Mutating a minibinder against an anti-sigma regulatory factor

The target was an anti-sigma regulatory factor from Actinomycetes: MTPATPPADLFAHPALLYDGDQEYVDGTAPFVREGLAAGHPVAVAVPVRRLGLLRSALGADADHVRWIDMTQAGRNPGRIIPSVLRAFADAHPGRRVRIVGEPIWDGRTSEEYPACVQHEALINAAFGGRDVTILCPYDARALSEGVIADAHATHPVVIRAGRAGVSHAYDPDGVLARYNEALRHPPGAAAVRFDAEFLPAARDFAVDEARERGMGPARLQDLNLVVAELTTNSVVHGGGSGTLRIWAEDDRIVCEVQDEGRLSDPMAGRRPVRPDQIGGRGLFLVHFVSDLVRVHTGRSGTTVRSYLART

The starting binder had 73 residues: MKEEIQEKLGKADEELRKLLKNKSFSELIEFLEENYDFTIEDLIEQYEIWKEGSKPDQKPYDFLIEFFIEVFR

Predicted complex (target, then binder):
Amino acid sequence: MTPATPPADLFAHPALLYDGDQEYVDGTAPFVREGLAAGHPVAVAVPVRRLGLLRSALGADADHVRWIDMTQAGRNPGRIIPSVLRAFADAHPGRRVRIVGEPIWDGRTSEEYPACVQHEALINAAFGGRDVTILCPYDARALSEGVIADAHATHPVVIRAGRAGVSHAYDPDGVLARYNEALRHPPGAAAVRFDAEFLPAARDFAVDEARERGMGPARLQDLNLVVAELTTNSVVHGGGSGTLRIWAEDDRIVCEVQDEGRLSDPMAGRRPVRPDQIGGRGLFLVHFVSDLVRVHTGRSGTTVRSYLART
Amino acid sequence: MKEEIQEKLGKADEELRKLLKNKSFSELIEFLEENYDFTIEDLIEQYEIWKEGSKPDQKPYDFLIEFFIEVFR
């Protein structure tokens, strides 16, 4: 006999594969309107062009939606779960919440994409047992076949042309492993070794190198914070020492810390911080101030790489 | 009372900086959360405001010292 009541897993994470503006509206607007009519809190966190499109389609109903520009709030995919998705859901305890979340658009670079797809793979772990539905649009016209295949691997349900189907390719753990890519640094990276005694000097080294490469004053504060957290993490949790590297890529300064430790928790730094929590704030802060964070971890060590726009 | 506290903190400021120079920003935030009714989100919000007006020779540690002084007011 089946149970009289279904399991209490109320979390749903469907992907919406859309082709053009009309399919986007047809797939997202009813989801929003149904939520508003049912008294559910609704947020829409999508790229700015899609915000405009959906806001216009909703008319007066738009006044009841929380609108978030994902190109800003989710520039670093590693902050999306704690600072966008969980922040909205946790502000409405005991209520069913609906979110439209589009963290992957055709402007994502190959450098950014691994962090984006890992974010999608981690959402189910972040929301297990929560009464939340996150509808994730994917532009089937503009996004590559590989990105669309990954959408099938990170979403248990896929919606195309108004029809929902179970994804037989669903494998979020496989996605996490596949995108745990080794991170190679350029030959011209400035580098120092550090240990506990070198921590202040490591921060000064990074700031000096970034300033020389044109980083602005406010961003130098962010870099100082990133270096402090990452190098302290290596000293405390990563075997007591590590290597700090600084270089420039395009419009960004890249800060990388490598040590011999392991980062075993794929959600590290991606959870809301509770006031009574012991530890766990360092990577959260790094994700918060960075424009992108990339991580590789394995038996040979851990590399955490932060990307910061110069201004 | 506030003036007395500020004088003690100012006089101890150099020693406090020496004692805490190896601690990360998050470890100092954790201390504040344990001993006062603040959240990391509140502190980050204040940090974001502070950094836009910070001087080139200031560091995130200076934000925390300024915040400590305000807490003891």

The site combined hydrophobic helical residues, including L225, F284, L285 and F288, with the acids D222 and E229 and a loop carrying R281. The binder met it mainly through helices 3 and 4. Throughout, residues numbered up to 73 are the binder's, and higher numbers are the target's. However believable, every structure and binding effect here was computed, not measured. Each round mutated the best design so far, which we will call the reference.

Round 1 changed K to A at position 51, in helix 4, where the lysine formed a salt bridge with D222 and lay against A218 and Q221, near R219. This was computed to be strongly unfavorable. No reliable pose emerged, suggesting that the lysine helped anchor the helix.

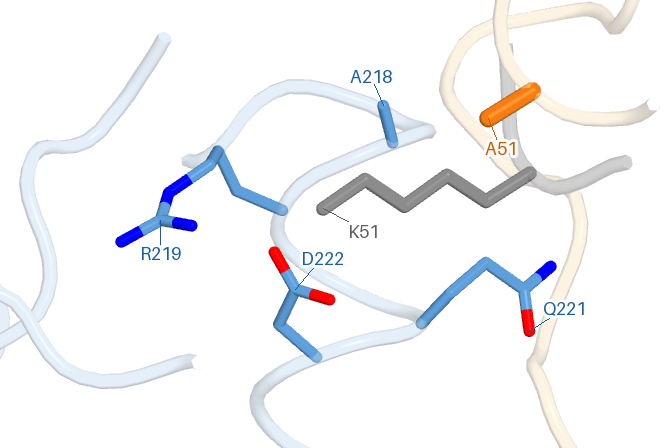
K to A at position 51, overlaid on the earlier pose, with the old side chain gray, the new one orange, and target residues A218, R219, Q221 and D222 blue. Each close-up shows one of several predicted models, with close polar atoms joined by dashes; some don't hold up in repeat predictions, and the text doesn't count them.

Round 2 paired F to V at position 25 with E to L at position 41. F25, in helix 3, rested on L225 and hydrogen-bonded through its backbone to E229, while E41, in helix 4, grazed V273. The pair was computed to be unfavorable, and the binder could not be placed with confidence. Valine may have been too short, though either mutation could have been responsible.

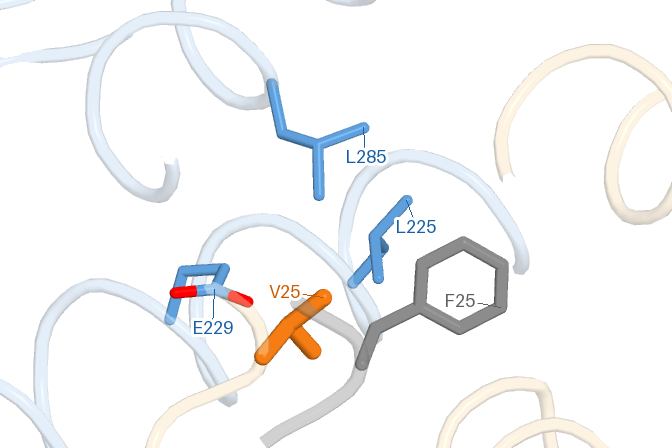
F to V at position 25, with target residues L225, E229 and L285.

Round 3 tried I to V at position 29, a helix 3 residue that only brushed L285. The effect was computed to be neutral, so the reference stayed. Valine brushed R281 instead, consistent with a marginal role.

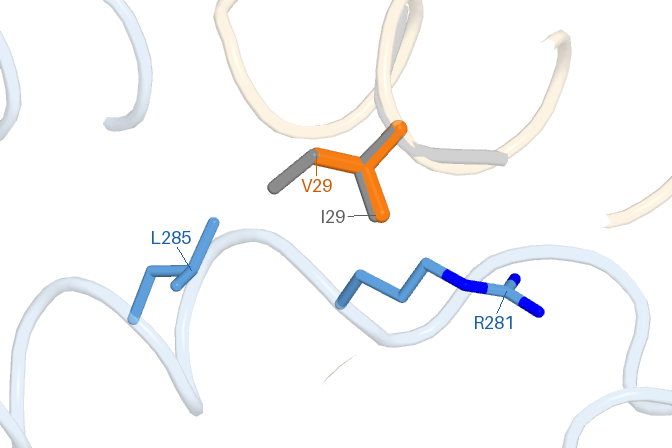
I to V at position 29, with target residues R281 and L285.

Round 4 changed L to F at position 43, in helix 4, where leucine had no lasting target contact. Computed to be favorable, this became the reference. The ring reached L225 and L285, probably filling hydrophobic space that leucine had left open.

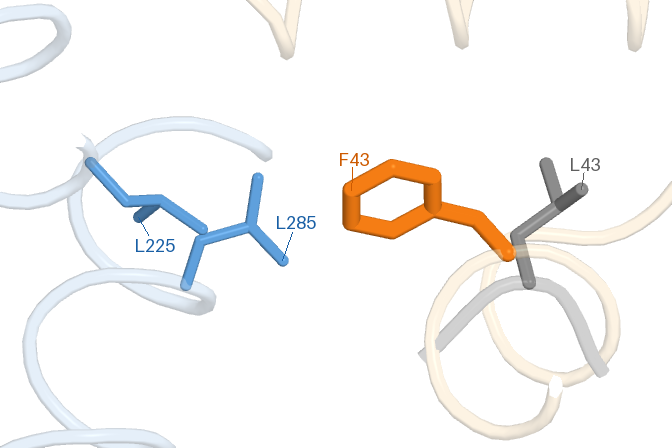
L to F at position 43, beside target residues L225 and L285.

Round 5 combined E to R at position 33 with P to A at position 60. E33, in helix 3, had a salt bridge to R281, and P60, in helix 5, sat against Q221 and N224. The result was computed to be strongly unfavorable, with no dependable pose. Repulsion between the arginines was a plausible cause, but the proline's loss could also have mattered.

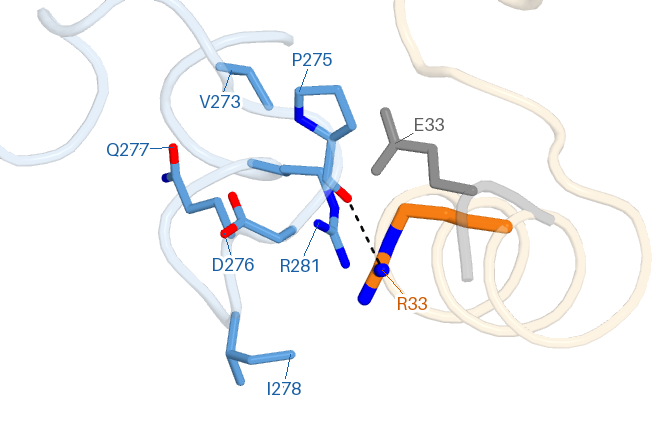
E to R at position 33, near target residues P275, I278 and R281.

Round 6 made I to L at position 44 and P to T at position 60. I44, in helix 4, touched F284, L285 and F288, while P60 touched Q221 and N224. Together they were computed to be unfavorable. Leucine kept both phenylalanines but lost L285, and threonine held no stable contact, so poorer packing at either position might explain it.

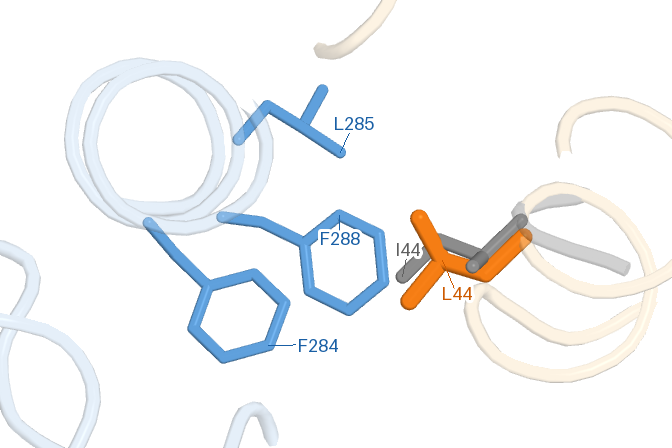
I to L at position 44, with target residues F284, L285 and F288.

Round 7 brought E to D at position 30 and E to K at position 48. E30, in helix 3, lay against R281 in a salt bridge, and E48, in helix 4, touched F288 close to the acidic D222. The pair was computed to be favorable and carried forward. D30 kept the bridge, and K48 kept F288. Removing a negative charge near D222 may have helped, although neither mutation was tested alone.

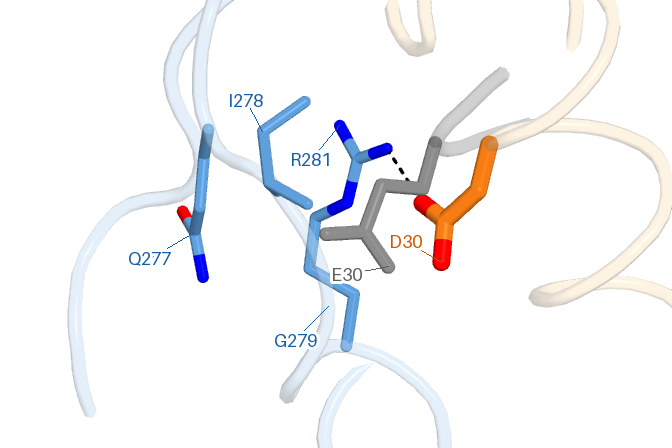
E to D at position 30, near target residues I278, G279 and R281.

Round 8 changed N to R at position 22 and K to M at position 23, where helix 2 ran into a loop. Both old residues made backbone hydrogen bonds to R203, and N22 touched P200. This was computed to be favorable, and both mutations were kept. R22 stayed on P200, M23 only skimmed R203, and both hydrogen bonds disappeared. These local contacts did not explain the gain.

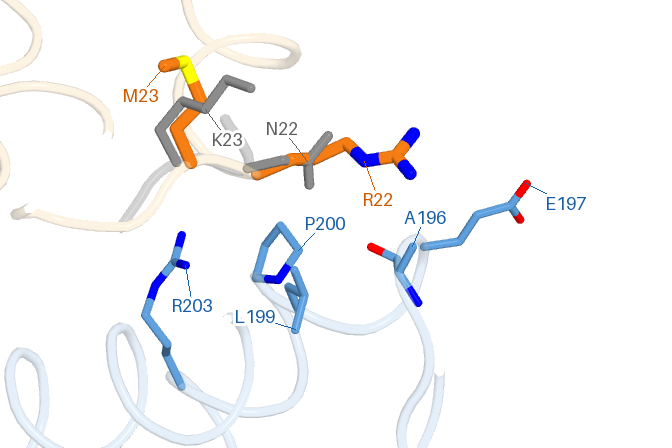
N to R at position 22 and K to M at position 23, with target residues E197, P200 and R203.

Round 9 joined E to K at position 34 with K to R at position 51. E34, in helix 3, grazed I278, and K51 bridged to D222. The combination was computed to be unfavorable. K34 had no persistent contact, while R51 kept the bridge and pressed against A218 and D222. The bulkier cation may have been less comfortable beside R219, though K34 could have contributed.

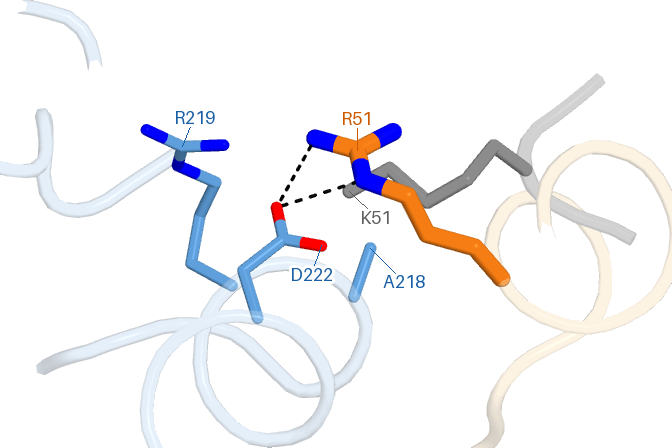
K to R at position 51, with target residues A218, R219 and D222.

Round 10 tried F to M at position 25, whose ring now lay on L225 and A228. It was computed to be unfavorable. Methionine retained L225 and the backbone bond to E229 but lost A228, suggesting that a broad, rigid ring covered this patch better.

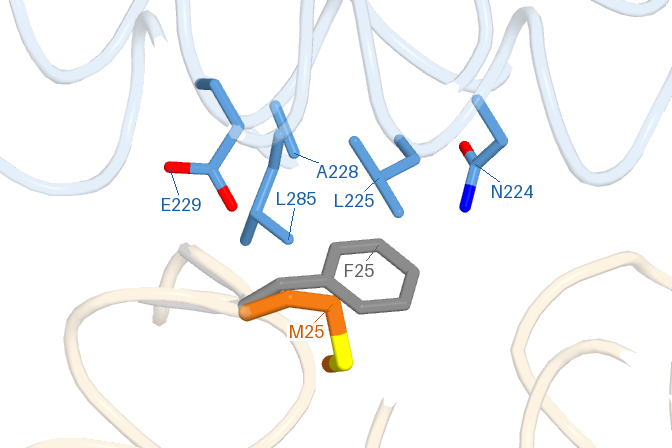
F to M at position 25, with target residues L225, A228 and E229.

Round 11 made S to A at position 26 and K to F at position 51. S26, in helix 3, hydrogen-bonded to E229 through both backbone and side chain, and K51 paired with D222. Computed to be strongly unfavorable, the variant had no trustworthy pose, perhaps because both target acids lost a partner at once.

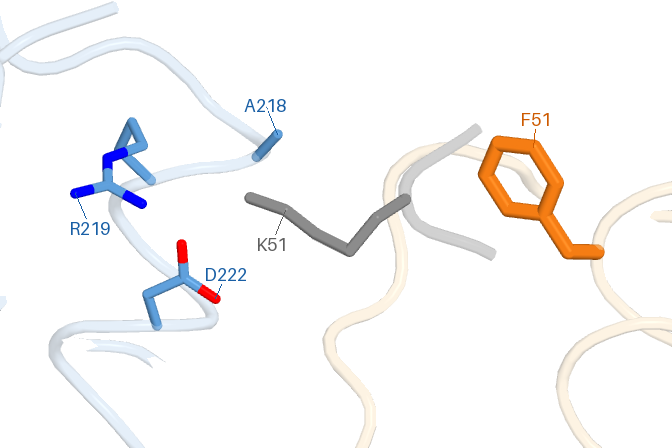
K to F at position 51, overlaid on the earlier pose, with target residues A218, R219 and D222.

Round 12 tested K to R at position 51 alone, replacing the lysine that bridged to D222. The swap was computed to be unfavorable. Arginine again kept the bridge and added packing near R219, while I40 lost L285 and K59 lost Q221. Positive charge alone seemed insufficient, and the larger group may have shifted the binder.

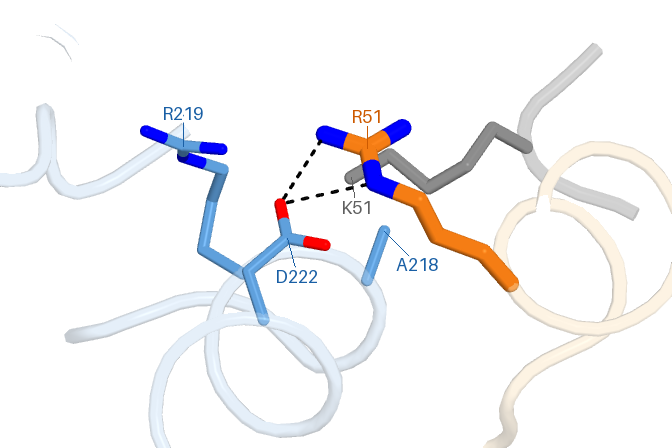
K to R at position 51, beside target residues A218, R219 and D222.

Round 13 combined R to N at position 22, which touched P200, with S to N at position 26, which bonded to E229. The outcome was computed to be strongly unfavorable, and the binder's placement became uncertain. Since earlier references had accommodated N22, suspicion fell mainly on replacing serine's compact hydroxyl with a larger amide.

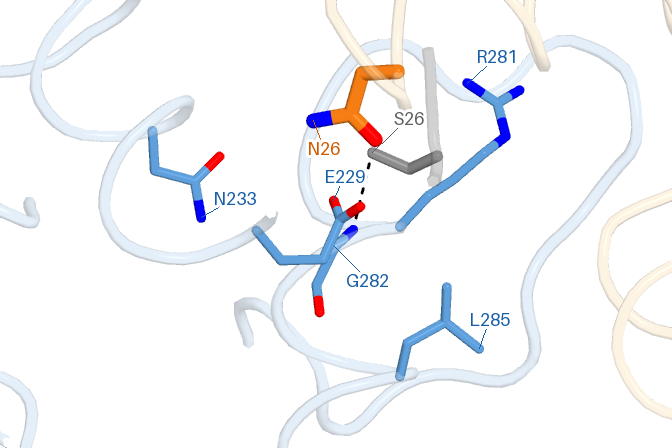
S to N at position 26, with target residues E229, N233 and R281.

Round 14 changed two loop residues, D to G at position 37 and K to D at position 59. D37 had no regular target contact, and K59 leaned on Q221. These mutations were computed to be favorable and entered the reference. G37 gained no contact and D59 scarcely reached Q221, so the contacts offered no explanation.

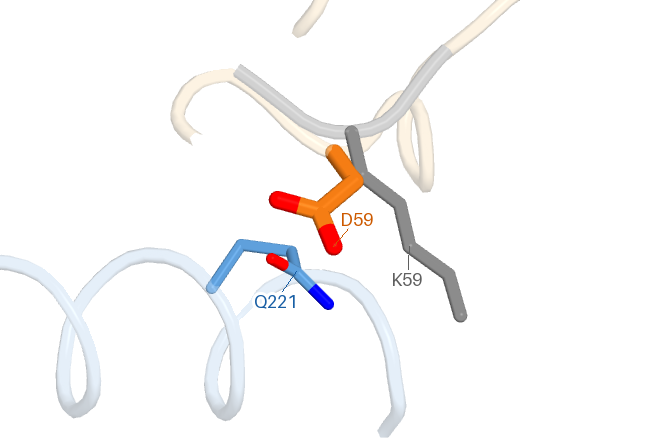
K to D at position 59, beside target residue Q221.

Round 15 made D to N at position 30 and E to A at position 34. Both acids touched I278, and D30 also bonded to the G279 backbone and bridged to R281. The change was computed to be neutral and was not kept. A34 lost contact, but N30 hydrogen-bonded to R281, suggesting that an uncharged polar partner could serve there.

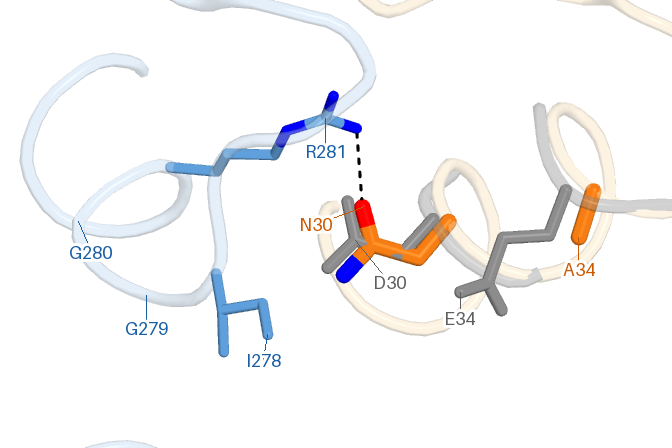
D to N at position 30 and E to A at position 34, with target residues I278, G279 and R281.

Round 16 introduced D to P at position 30 and E to Y at position 33, replacing two acids that touched I278 and bridged to R281. This was computed to be strongly unfavorable. P30 merely rested on R281, and Y33 lay against P275 and D276. Losing both bridges probably hurt, and proline may also have distorted helix 3.

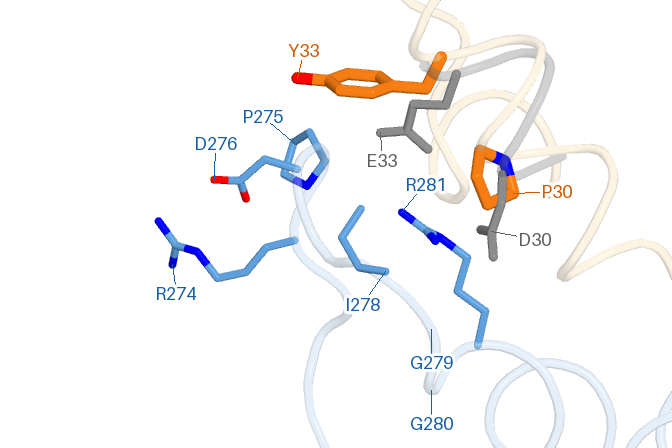
D to P at position 30 and E to Y at position 33, with target residues P275, D276, I278 and R281.

Round 17 paired F to H at position 25 with F to W at position 43. Both rings touched L225, with F25 also on A228 and F43 on L285. The pair was computed to be unfavorable. H25 kept L225 and the backbone bond but lost A228, and W43 made no sustained contact. Histidine may have been too small and polar, tryptophan too large, or both.

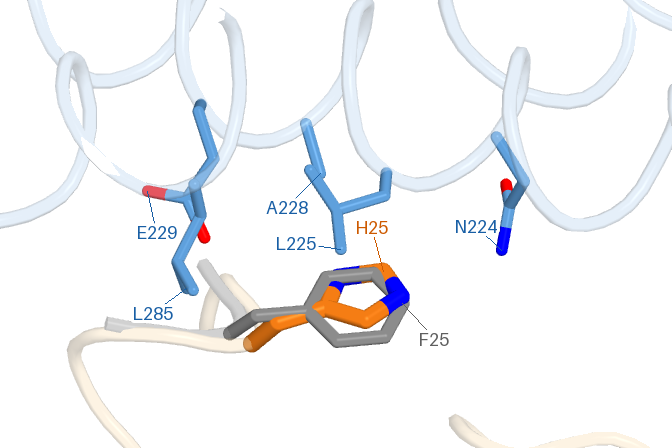
F to H at position 25, with target residues L225, A228 and E229.

The best design was therefore the reference from round 14: MKEEIQEKLGKADEELRKLLKRMSFSELIDFLEENYGFTIEDFIEQYKIWKEGSKPDQDPYDFLIEFFIEVFR

It carried R22, M23, D30, G37, F43, K48 and D59, and was computed to be far more favorable than the start, with a confidently predicted interface.

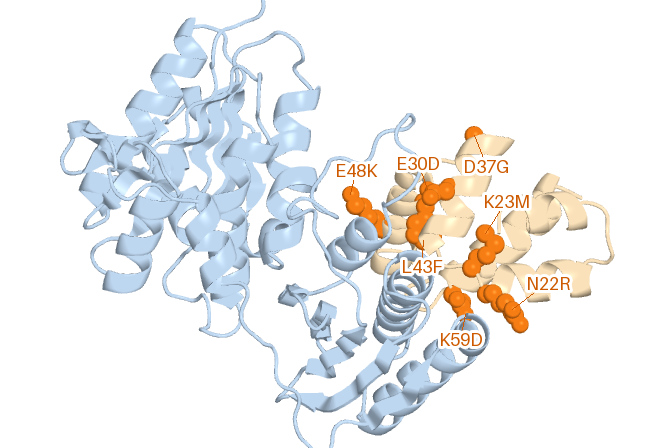
The final complex, with the target pale blue, the binder pale orange, and side chains that differ from the start as orange spheres.

So what did this target want? The predictions favored a hydrophobic center, with phenylalanines at positions 25 and 43 against L225, supported by I40 and I44 across V273, F284, L285 and F288. Around it, they favored lysine specifically at position 51 for D222. With less certainty, because the mutations came in pairs, they favored serine at 26 for E229, an acid at 33 and a short polar residue at 30 for R281, lysine over glutamate at 48, and proline at 60 against Q221. They argued against replacing either phenylalanine, stripping the target's charged residues of their partners, or assuming that arginine could stand in for lysine at 51.